The target was the acyl carrier protein of *Falseniella ignava*, a small, strongly acidic helical protein that carries growing acyl chains on a cofactor attached to a conserved serine, here S39.

Target sequence: MNENSETYTVVRDMIVERFGVEEEKVAPSMTFDDLGADSLDVVELVMDIEDRFDIQFDDDRIGELNNIADAIDYIEELKGA

The site considered here centers on that serine. Loop residues G36, A37 and D38 lead into a helix running from S39 through L40, D41, V42, V43, E44 and M47 to D48. Around it lie E17, R18 and F19, then F32 and D33, and on the far side Q56, D59, I62, G63, E64, L65 and N66. Nonpolar side chains such as L40, V43 and M47 thus sit among many acids. A binder has to satisfy both.

The binder was an antibody Fv, a heavy and a light variable domain, with each chain numbered sequentially from its first residue.

Starting sequence: VH: QVQLVQSGAEVKKPGSSVKVSCKASGGSFRYSAVSWVRQAPGQGLEWMGWIFPSKGETNYAQKFQGRVIITADESSNTAYMELNSLKSEDTAVYYCAKSVAFYFPGISRPSPIIQLIWGQGTMVTVSS VL: DIVLTQTPLSLPVSLGDQASISCRSSQSLLDSNGNNVLHWYLQKPGQSPKLLIYKASRRLSGVPDRFSGSGSGTDFTLKISRVEAEDLGVYFCSQSLEYYPITFGAGTKLELK

Backbone model:
Amino acid sequence: MNENSETYTVVRDMIVERFGVEEEKVAPSMTFDDLGADSLDVVELVMDIEDRFDIQFDDDRIGELNNIADAIDYIEELKGA
Amino acid sequence: QVQLVQSGAEVKKPGSSVKVSCKASGGSFRYSAVSWVRQAPGQGLEWMGWIFPSKGETNYAQKFQGRVIITADESSNTAYMELNSLKSEDTAVYYCAKSVAFYFPGISRPSPIIQLIWGQGTMVTVSS
Amino acid sequence: DIVLTQTPLSLPVSLGDQASISCRSSQSLLDSNGNNVLHWYLQKPGQSPKLLIYKASRRLSGVPDRFSGSGSGTDFTLKISRVEAEDLGVYFCSQSLEYYPITFGAGTKLELK
């Protein structure tokens, strides 16, 4: 995962907007628990991502994502398909 | 997108029972609770109960305890609400609603049960 | 059961007005994780309810930013900065603090003057 990537920057900005965290505190290793996210928060973030990148996440794969880096890697996988 | 499609309107006599179905399309009830909420004509929303299909757990509002049975069939992605001993005051639109369940792998915080996606509603009319 | 009291019950507006709807809870809706477990729904005429705001202040994806939720503990507010025709209908607050029973406010009808 490249934290200087365009995908990372877009997702970081989404996280800042949704969770009200400081931009400089968002990092690829952050877990959804670090963000104070529950299952609904994650579903909502995924919907925003799907709309922004014109992709569709698999529900089973969403459950396997543990941190922001995992999400970025999955987005890049889906964009390459 | 997940959509919930409910069975059609019913006209029932007092003392009978009704069973309303709620089928998920474009997704499943995995990781979800399914709530049933009714709305009498011109009135507000009244929660009846929910089921968490993956755990087989149900909880009912005290008002409906003993009269309502909520079930789910995971193989068909369908939830059901059965209301027994119908009275005229049971005339209402009955909604199913899917929430995000409080279990989601990779997330340790349970989520509140929040009705995210609603079915179109099923009118049940109880009259003599 | 937790009682939610909405005010006003009817809110006549002109298009473009700011609207403000209050929901007061009989007990604190702050959970052990620091969340206010209070949600807002809109039911447009002839339609099912739709979630707008969850956990007091978080907008559901696709909800316009003219909708904002605020408040904590027992007092919550939904604001619409500029009412549009598509915003007309009945607004319900709801709580799910202890997962059950789930309760709703009586509703606030947003309608044209």
């Amino acid at each position: 995962m490249n934290e200087n990537s365009e995908t990372y920057t877009v997702v970081r900005d989404m996280i800042v907007e949704r969770f009200g965290v400081e931009e400089e505190k968002v990092a690829p290793s952050m877990t959804f628990d670090d963000l104070g996210a529950d299952s609904l928060d994650v579903v909502e973030l995924v919907m925003d991502i799907e709309d922004r990148f014109d992709i569709q996440f698999d529900d089973d794969r969403i459950g396997e994502l543990n941190n922001i880096a995992d999400a970025i890697d999955y987005i890049e996988e889906l964009k390459g398909a | 997108q997940v959509q919930l499609v409910q069975s059609g309107a019913e006209v029932k006599k007092p003392g009978s029972s009704v069973k309303v179905s709620c089928k998920a399309s474009g997704g499943s009830f995995r990781y979800s609770a399914v709530s049933w909420v009714r709305q009498a004509p011109g009135q507000g929303l009244e929660w009846m109960g929910w089921i968490f299909p993956s755990k087989g757990e149900t909880n009912y509002a005290q008002k409906f305890q003993g009269r309502v049975i909520i079930t789910a069939d995971e193989s068909s992605n369908t939830a059901y609400m059965e209301l027994n001993s119908l009275k005229s005051e049971d005339t209402a639109v009955y909604y199913c609603a899917k929430s995000v369940a409080f279990y989601f792998p990779g997330i340790s915080r349970p989520s509140p049960i929040i009705q995210l996606i609603w079915g179109q509603g099923t009118m049940v009319t109880v009259s003599s | 059961d937790i009682v939610l009291t909405q005010t006003p019950l009817s809110l006549p507006v002109s298009l473009g007005d700011q609207a403000s709807i209050s929901c007061r809870s009989s007990q604190s809706l702050l959970d052990s994780n620091g969340n206010n477990v209070l949600h807002w729904y809109l039911q447009k005429p002839g339609q099912s309810p739709k979630l707008l705001i969850y956990k007091a202040s978080r907008r559901l994806s696709g909800v316009p930013d003219r909708f904002s939720g605020s408040g904590s503990g027992t007092d919550f507010t939904l604001k619409i900065s500029r009412v549009e025709a598509e915003d007309l209908g009945v607004y319900f607050c709801s709580q799910s603090l202890e997962y059950y029973p789930i309760t709703f406010g009586a509703g606030t009808k947003l309608e044209l003057k």

Structures and outcomes alike were computed, so every change in binding below is a prediction, not a measurement. The starting design, the first template, had no confidently modelled placement on the target, so its contacts could not be listed.

## Variant 1: heavy P105→D/R109→G/L116→R

All three positions lie in CDR-H3, the long heavy-chain loop. The mutations put an acid in place of a proline, removed an arginine side chain, and put an arginine in place of a leucine. What the old residues touched was unknown.

Predicted binding was reduced, and the template stayed. The variant had no reliable placement either, so no contact explains the result. An added acid and a lost arginine would be expected to suit an acidic target poorly, but the new arginine at 116 pulls the other way.

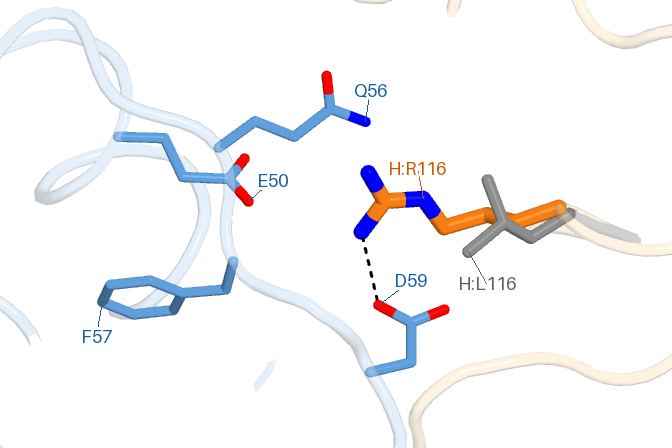
Heavy L116→R, old side chain gray and new one orange, near target residues E50, Q56, F57 and D59 in blue, with the old binder laid onto the new pose. These views use one predicted model apiece and draw its polar contacts as dashes; the description keeps to bonds found in a majority of the models.

## Variant 2: heavy G106→R/S108→E/R109→G/P112→V

These mutations also fell in CDR-H3. One arginine appeared at 106 as another vanished at 109, glutamate replaced a small polar serine, and valine replaced proline. The template still offered no dependable contacts for comparison.

The calculation disfavored the variant, and the template was kept. Its placement was again uncertain. The new glutamate may have been repelled by the target's acids, though the mutations cannot be separated.

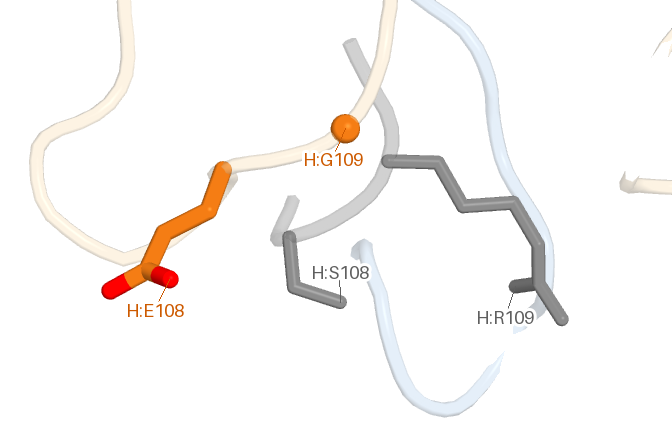
Heavy R109→G and S108→E, with the old binder laid onto the new pose and no target residue close enough to be drawn.

## Variant 3: heavy S108→A/L116→I, light Y54→V

Alanine removed the hydroxyl of S108, and isoleucine kept L116 nonpolar at the same size. In the light chain, valine replaced the aromatic Y54, a framework residue just before CDR-L2.

Predicted binding was essentially unchanged, and the template was not replaced. With neither design placed confidently, the contacts cannot say whether these residues were unimportant or simply not engaged.

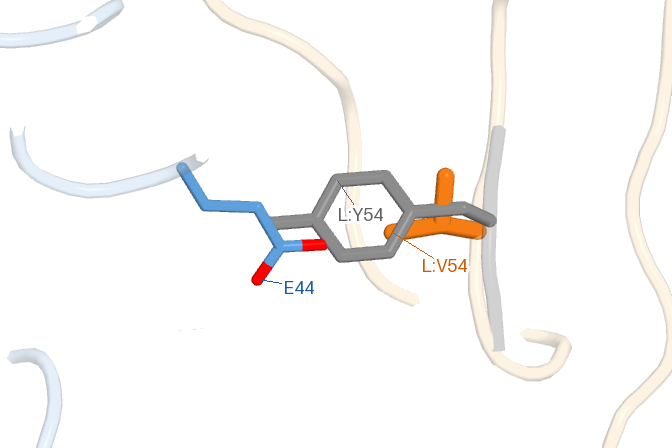
Light Y54→V near target residue E44, with the old binder laid onto the new pose.

## Variant 4: heavy V100→A/A101→R/S111→Q, light L60→S

In CDR-H3, one side chain was trimmed, an alanine became a long, positively charged arginine, and a serine became the longer glutamine. In CDR-L2, a nonpolar leucine became a small polar serine. The old contacts were still unknown.

Predicted affinity rose by a large margin, and this variant became the template. It also had a confident placement. Heavy A100 packed against L40 and V43. The R101 side chain formed a salt bridge with D59 and an H-bond to that residue's backbone, while its own backbone bonded to S39. Q111 lay against D38 and L40 and H-bonded to S39, and light S60 H-bonded to E44. The added charge and polarity probably suited this acidic site, but the gain belongs to the group.

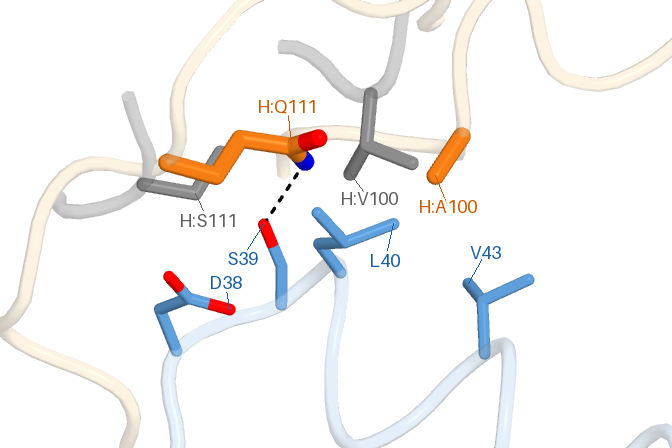
Heavy S111→Q and V100→A near target residues D38, S39, L40 and V43.

## Variant 5: heavy Q111→S/I114→V, light N35→D/S60→F

Heavy Q111 packed on D38 and L40 and H-bonded to S39; I114 packed on L40. Light N35, in CDR-L1, only grazed D38, and S60 H-bonded to E44.

This variant was predicted to bind worse, so the template held. S111 still packed against D38, S39 and L40 but lost the H-bond, while V114 kept L40. Light D35 placed an acid near the acidic D38, and F60 packed on E44 and M47 without H-bonding. Elsewhere, heavy R109 gave up its salt bridge with D33 for an H-bond to the backbone of G36, light Y54 lost its H-bond to D41, and heavy L116 gained packing on L40. The lost polar and charged contacts probably outweighed the added packing.

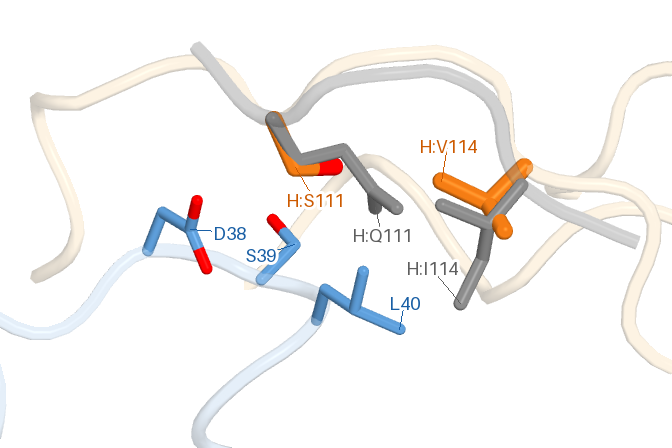
Heavy Q111→S and I114→V near target residues D38, S39 and L40.

## Variant 6: heavy R101→K/S108→T, light K55→Q

Heavy R101 engaged S39 and D59 as described above. S108 H-bonded to D33 through both its backbone and its side chain, and light K55, in CDR-L2, formed salt bridges with D38 and D41.

Predicted affinity fell steeply, leaving the template in place. The confident placement was lost, so there are no new contacts to read. Glutamine carries no charge to offer D38 and D41, which may have contributed; the lysine at 101 did keep its charge.

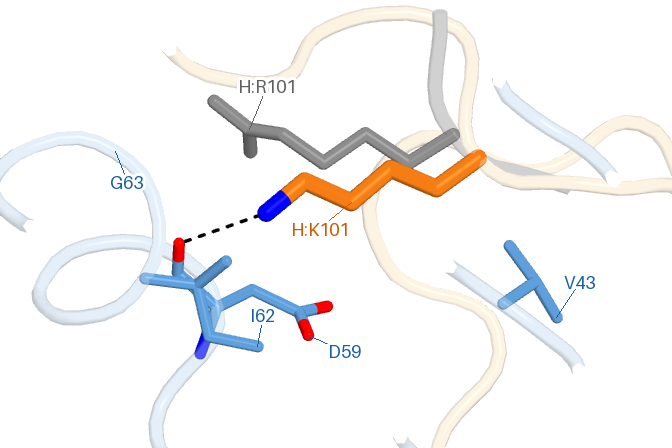
Heavy R101→K near target residues V43, D59, I62 and G63.

## Variant 7: heavy A100→M, light Y54→R/R58→K/S61→Y

Heavy A100 packed on L40 and V43. Light Y54 H-bonded to R18 and D41 and packed on L40 and E44, and R58 formed a salt bridge with D41. S61 packed on M47, H-bonded to E44 through its backbone, and used its side chain to H-bond to both the side chain and the backbone of D48.

The calculation strongly disfavored the variant, and the template did not change. No trustworthy placement remained. Methionine and tyrosine are much larger than the alanine and serine they replaced, so crowding is a plausible cause, though not one that can be isolated.

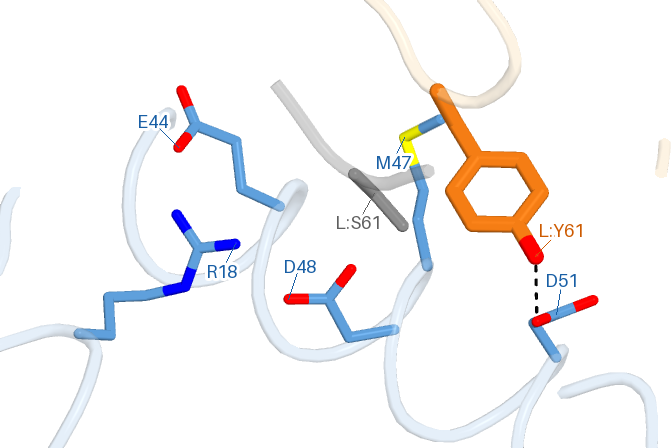
Light S61→Y near target residues R18, E44, M47, D48 and D51.

## Variant 8: heavy R109→P

This was a single mutation. The R109 side chain formed a salt bridge with D33, H-bonded to that residue's backbone, and packed on G36 and D38.

Predicted binding was greatly reduced, and the template remained. The model no longer placed the binder with confidence. Since nothing else changed, the loss can be assigned to this position. Proline is uncharged and cannot form a salt bridge with D33, which is the likeliest reason.

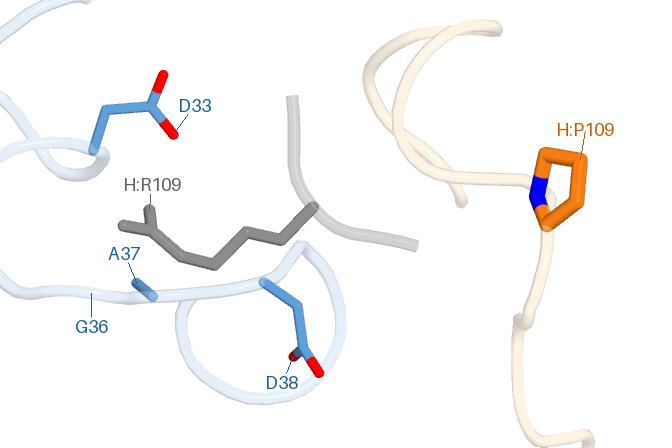
Heavy R109→P near target residues D33, G36, A37 and D38, with the variant laid onto the earlier design's pose.

## Variant 9: heavy P112→V

Again one residue changed, this time a proline that packed on L40. The same mutation had been one of several in Variant 2.

The variant was predicted to bind better and became the template. V112 made a backbone H-bond to D38 in place of the packing on L40, while neighboring Q111 no longer packed on D38. Proline restricts the backbone more than valine does, so the exchange may have let the loop settle into the new bond.

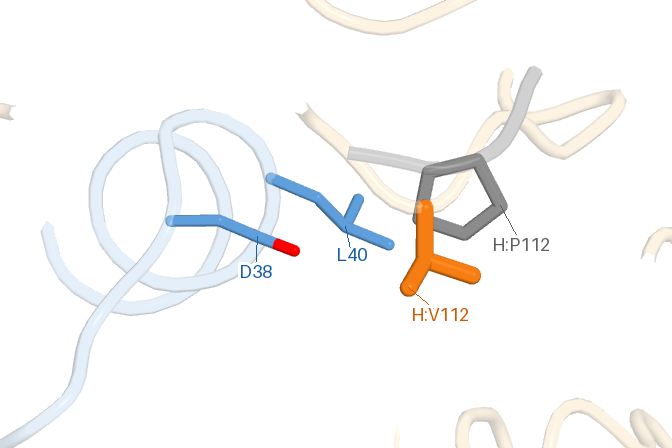
Heavy P112→V near target residues D38 and L40.

## Variant 10: heavy S54→I/I114→V, light Y100→P

Heavy S54, in CDR-H2, and light Y100, in CDR-L3, had no lasting contact with the target. Heavy I114 packed on L40.

Predicted affinity rose, and the variant was carried forward as the template. Yet V114 packed on L40 just as isoleucine had, and I54 and P100 still made no stable contact. The contacts therefore do not explain the gain or show which mutation supplied it.

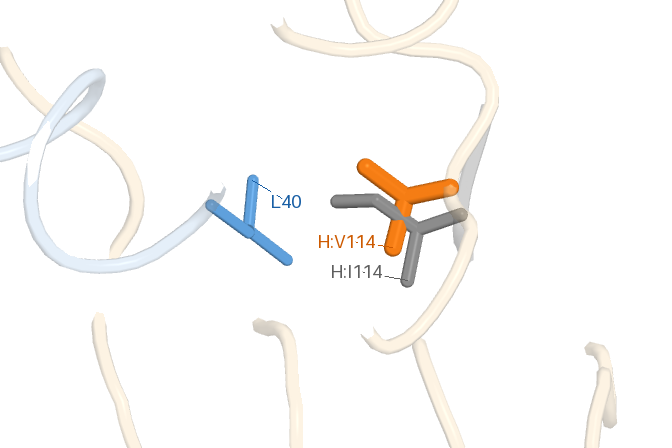
Heavy I114→V near target residue L40.

## Variant 11: heavy F102→W/Q115→F, light N35→D

Heavy F102 only brushed S39. Q115 and light N35 made no steady contact.

Predicted binding was reduced, and the template stood. W102 made much broader contact, packing on V43, V46, M47, D59 and I62 and H-bonding to D59. The residues at 115 and light 35 remained uninvolved. Meanwhile R101 lost its backbone H-bond to S39, and R109 traded its salt bridge and H-bond at D33 for an H-bond to the backbone of G36. Losing that charge pairing may have cost more than the tryptophan gained.

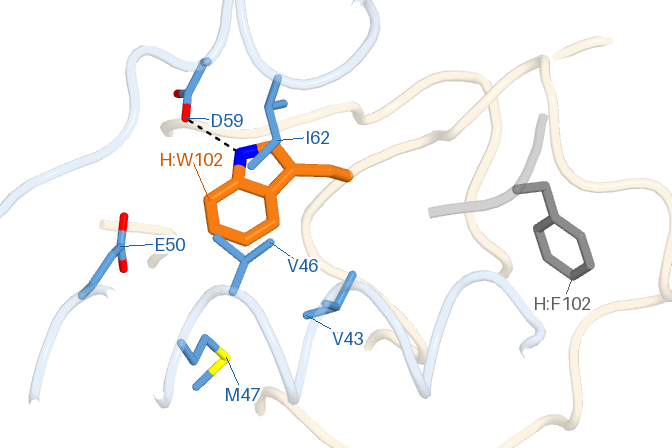
Heavy F102→W near target residues V43, V46, M47, E50, D59 and I62, with the old binder laid onto the new pose.

## Variant 12: heavy F102→W/Q115→F, light N33→D

The heavy-chain mutations repeated those of Variant 11, but the new light-chain acid sat at position 33 of CDR-L1. Of the original residues, only F102 came near the target, at S39.

The calculation disfavored this variant too, so the template was retained. Here W102 merely skimmed S39, as phenylalanine had, and the other positions stayed clear of the target. The contacts offer no explanation.

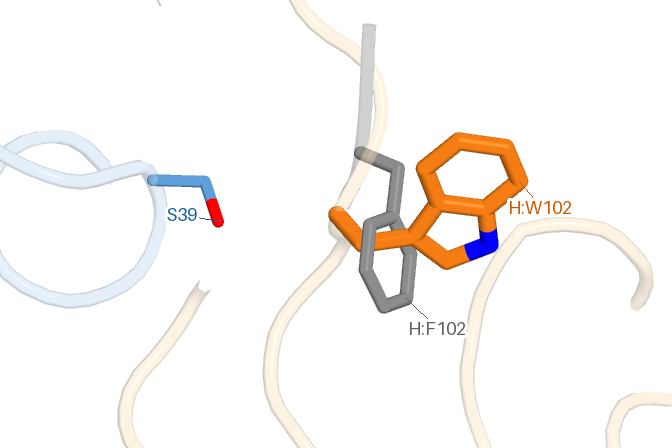
Heavy F102→W near target residue S39.

## Variant 13: heavy R101→L/G106→N/Q111→S

In the template, R101 H-bonded to S39 through its backbone and to the backbone of D59 through its side chain. G106 grazed D33, while Q111 H-bonded to S39 and packed on L40.

The variant was predicted to bind worse, and the template was unchanged. N106 gained side-chain H-bonds to the backbones of I62 and L65 and packed on G63. S111 kept the H-bond to S39 but not the packing on L40, and L101 had no steady contact. Nearby, I107 gained packing on S39 as F104 lost V42. Leucine's lack of charge and polarity beside D59 may have outweighed what asparagine added.

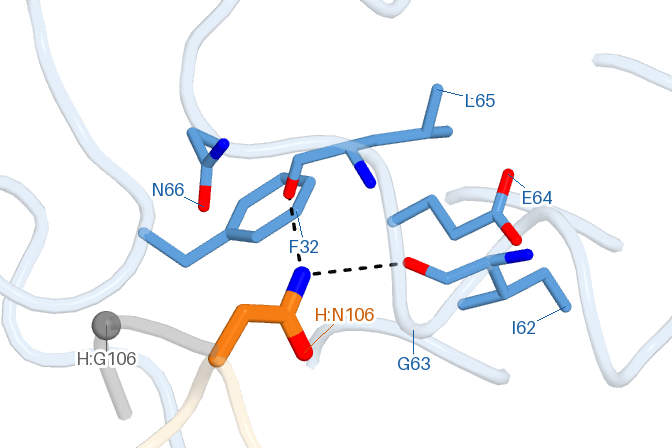
Heavy G106→N near target residues F32, I62, G63, E64, L65 and N66.

## Variant 14: heavy R101→L/Q111→S/V112→P/I113→V

R101 and Q111 had the contacts just described. V112 made its backbone H-bond to D38, and I113 had no steady contact.

Predicted affinity fell sharply; the template survived. L101 kept the backbone H-bond to S39 and packed on V43 but no longer bonded to D59. S111 packed on D38 and L40 and H-bonded to S39. P112 only skimmed D38 and L40, V113 stayed uninvolved, and F104 exchanged packing on V43 for G63. The missing H-bonds at D59 and D38 are a reasonable, though unseparated, explanation.

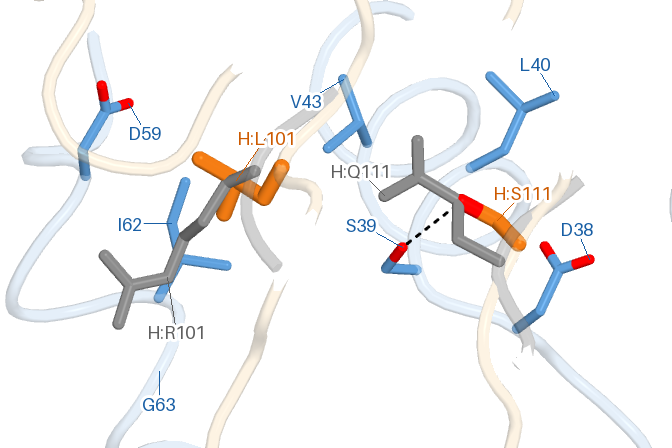
Heavy R101→L and Q111→S near target residues D38, S39, L40, V43, D59, I62 and G63.

## Variant 15: heavy F104→Y/I107→Y/R109→L, light S60→H

F104 packed on S39, V42, V43 and I62, and I107 on F32, D38 and V42. R109 held D33 and packed on G36 and D38. Light S60 H-bonded to E44.

Predicted binding was much reduced, and the template stayed in force. Y104 packed on F32, V42, I62 and G63 and H-bonded to the backbone of L65; Y107 packed on A37, D38, S39 and V42; and H60 kept its H-bond to E44 and packed there too. L109, however, touched only G36. Around them, A100 lost L40 and V43, R101 exchanged its backbone H-bond to S39 for a salt bridge with E50, and F102 gained packing on V43 and V46. Leucine's inability to pair with D33 is the likeliest contributor, in keeping with Variant 8.

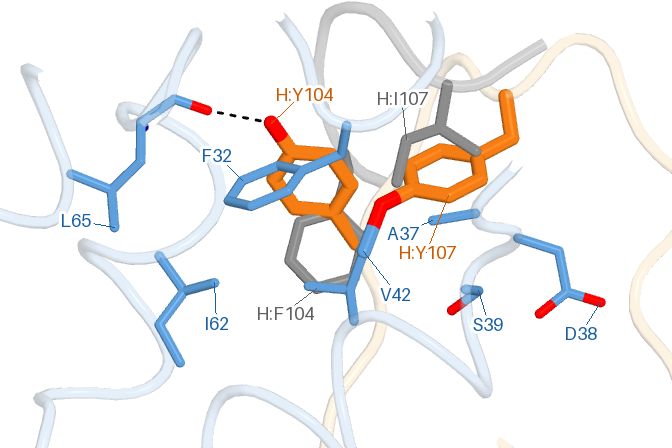
Heavy F104→Y and I107→Y near target residues F32, A37, D38, S39, V42, I62 and L65.

## Variant 16: heavy R101→F/V112→P, light S60→L

The original residues H-bonded to S39 and D59 from R101, to D38 from the backbone of V112, and to E44 from light S60.

The calculation heavily disfavored the variant, and the template persisted. No confident placement was left to examine. Phenylalanine and leucine have nonpolar side chains that cannot replace the H-bonds made by arginine and serine, which may explain part of the loss.

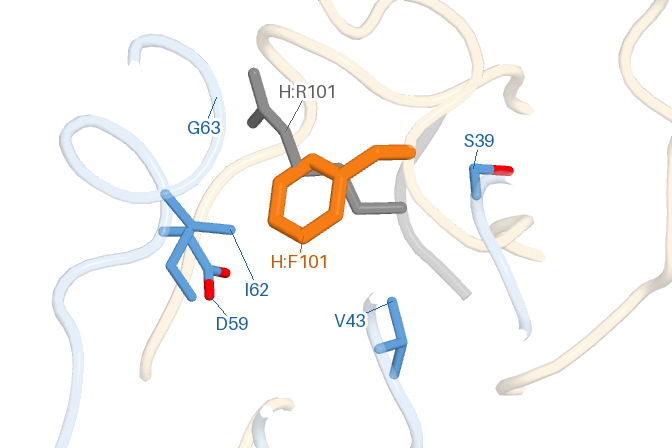
Heavy R101→F near target residues S39, V43, D59, I62 and G63.

## Variant 17: heavy A100→V/R101→L/F102→K

A100 packed on L40 and V43, R101 bonded to S39 and D59, and F102 brushed S39.

The variant was predicted to bind far worse, so the template was kept. V100 only grazed S39, and L101 had no steady contact. K102 packed on D59 and H-bonded to its backbone, while Q111 lost its H-bond to S39. A positive residue at 102 apparently did not make up for the contacts lost around it.

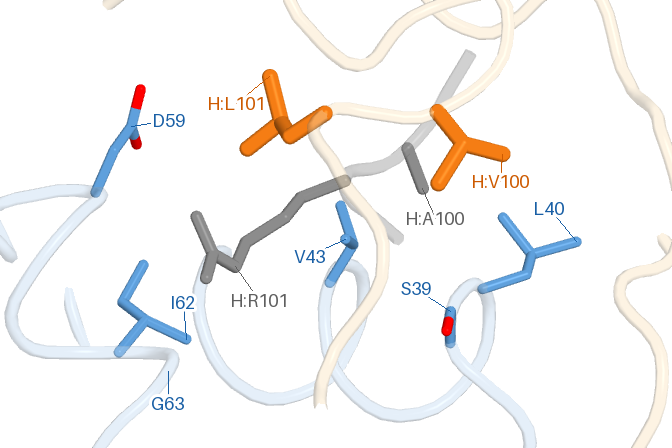
Heavy A100→V and R101→L near target residues S39, L40, V43, D59, I62 and G63.

## Variant 18: heavy R101→A/Q111→S/V112→P/V114→I

The template's R101, Q111 and V112 had their usual contacts, and V114 packed on L40.

Predicted affinity dropped severely, and the template was not displaced. A101 kept only the backbone H-bond to S39. S111 packed on D38 and L40 and H-bonded to S39, P112 barely reached D38 and L40, and I114 still packed on L40. F104 lost its packing on V42. Alanine is probably too short to reach D59 as arginine did, though other mutations may share the blame.

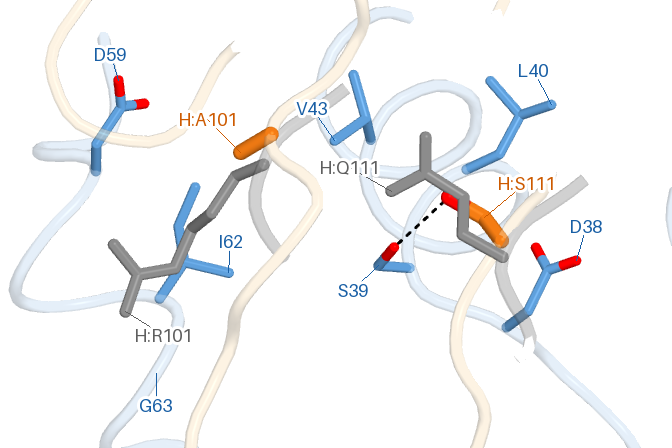
Heavy Q111→S and R101→A near target residues D38, S39, L40, V43, D59, I62 and G63.

## The final design

The best design overall was Variant 10, predicted to bind far better than the starting design and modelled with a confident interface.

Final sequence: VH: QVQLVQSGAEVKKPGSSVKVSCKASGGSFRYSAVSWVRQAPGQGLEWMGWIFPIKGETNYAQKFQGRVIITADESSNTAYMELNSLKSEDTAVYYCAKSARFYFPGISRPQVIVQLIWGQGTMVTVSS VL: DIVLTQTPLSLPVSLGDQASISCRSSQSLLDSNGNNVLHWYLQKPGQSPKLLIYKASRRSSGVPDRFSGSGSGTDFTLKISRVEAEDLGVYFCSQSLEYPPITFGAGTKLELK

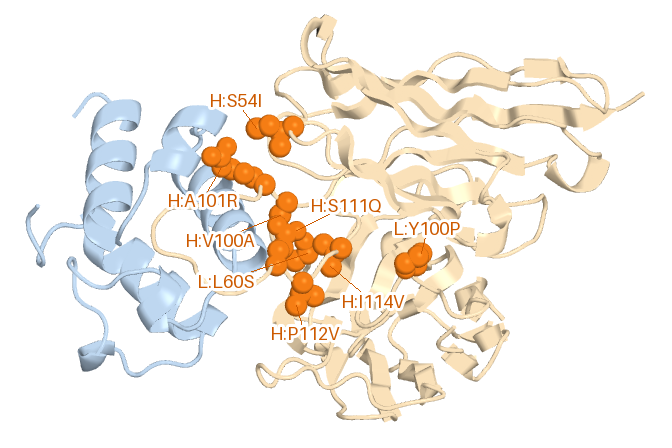
The whole final complex, with the target pale blue, the binder pale orange, and the side chains that differ from the start shown as orange spheres.

## What this target wants from a binder

The predictions favor a CDR-H3 that combines positive charge, small nonpolar contacts and backbone H-bonds, supported by a polar and basic CDR-L2.

The clearest requirement is arginine at heavy 109, facing D33. Proline there was sharply disfavored on its own, and glycine and leucine appeared only in losing combinations. Arginine at heavy 101, reaching D59, is also favored: lysine, leucine, phenylalanine and alanine all accompanied losses, though never alone. At heavy 112, valine was favored over proline in a direct test, and restoring proline always coincided with a large predicted loss.

Around L40 and V43, the predictions favor a small residue at heavy 100, since valine and methionine came with losses. Either valine or isoleucine can pack on L40 from heavy 114. Glutamine at heavy 111 looks preferable to serine, but serine often kept the H-bond to S39 and was never tested alone. More aromatic surface is no guarantee: tryptophan at heavy 102 did not help, even when it packed broadly.

On the light chain, serine at 60 and 61 meets E44 and D48, while K55, R58 and R59 pair with acids, R59 with E17. Bulky replacements at 60 and 61 and the loss of charge at 55 are best avoided, although each was tried only alongside other mutations, and R59 was never varied. New acids on the binder also look unwise against so acidic a surface, since every variant that introduced one was predicted to bind worse, again always in company.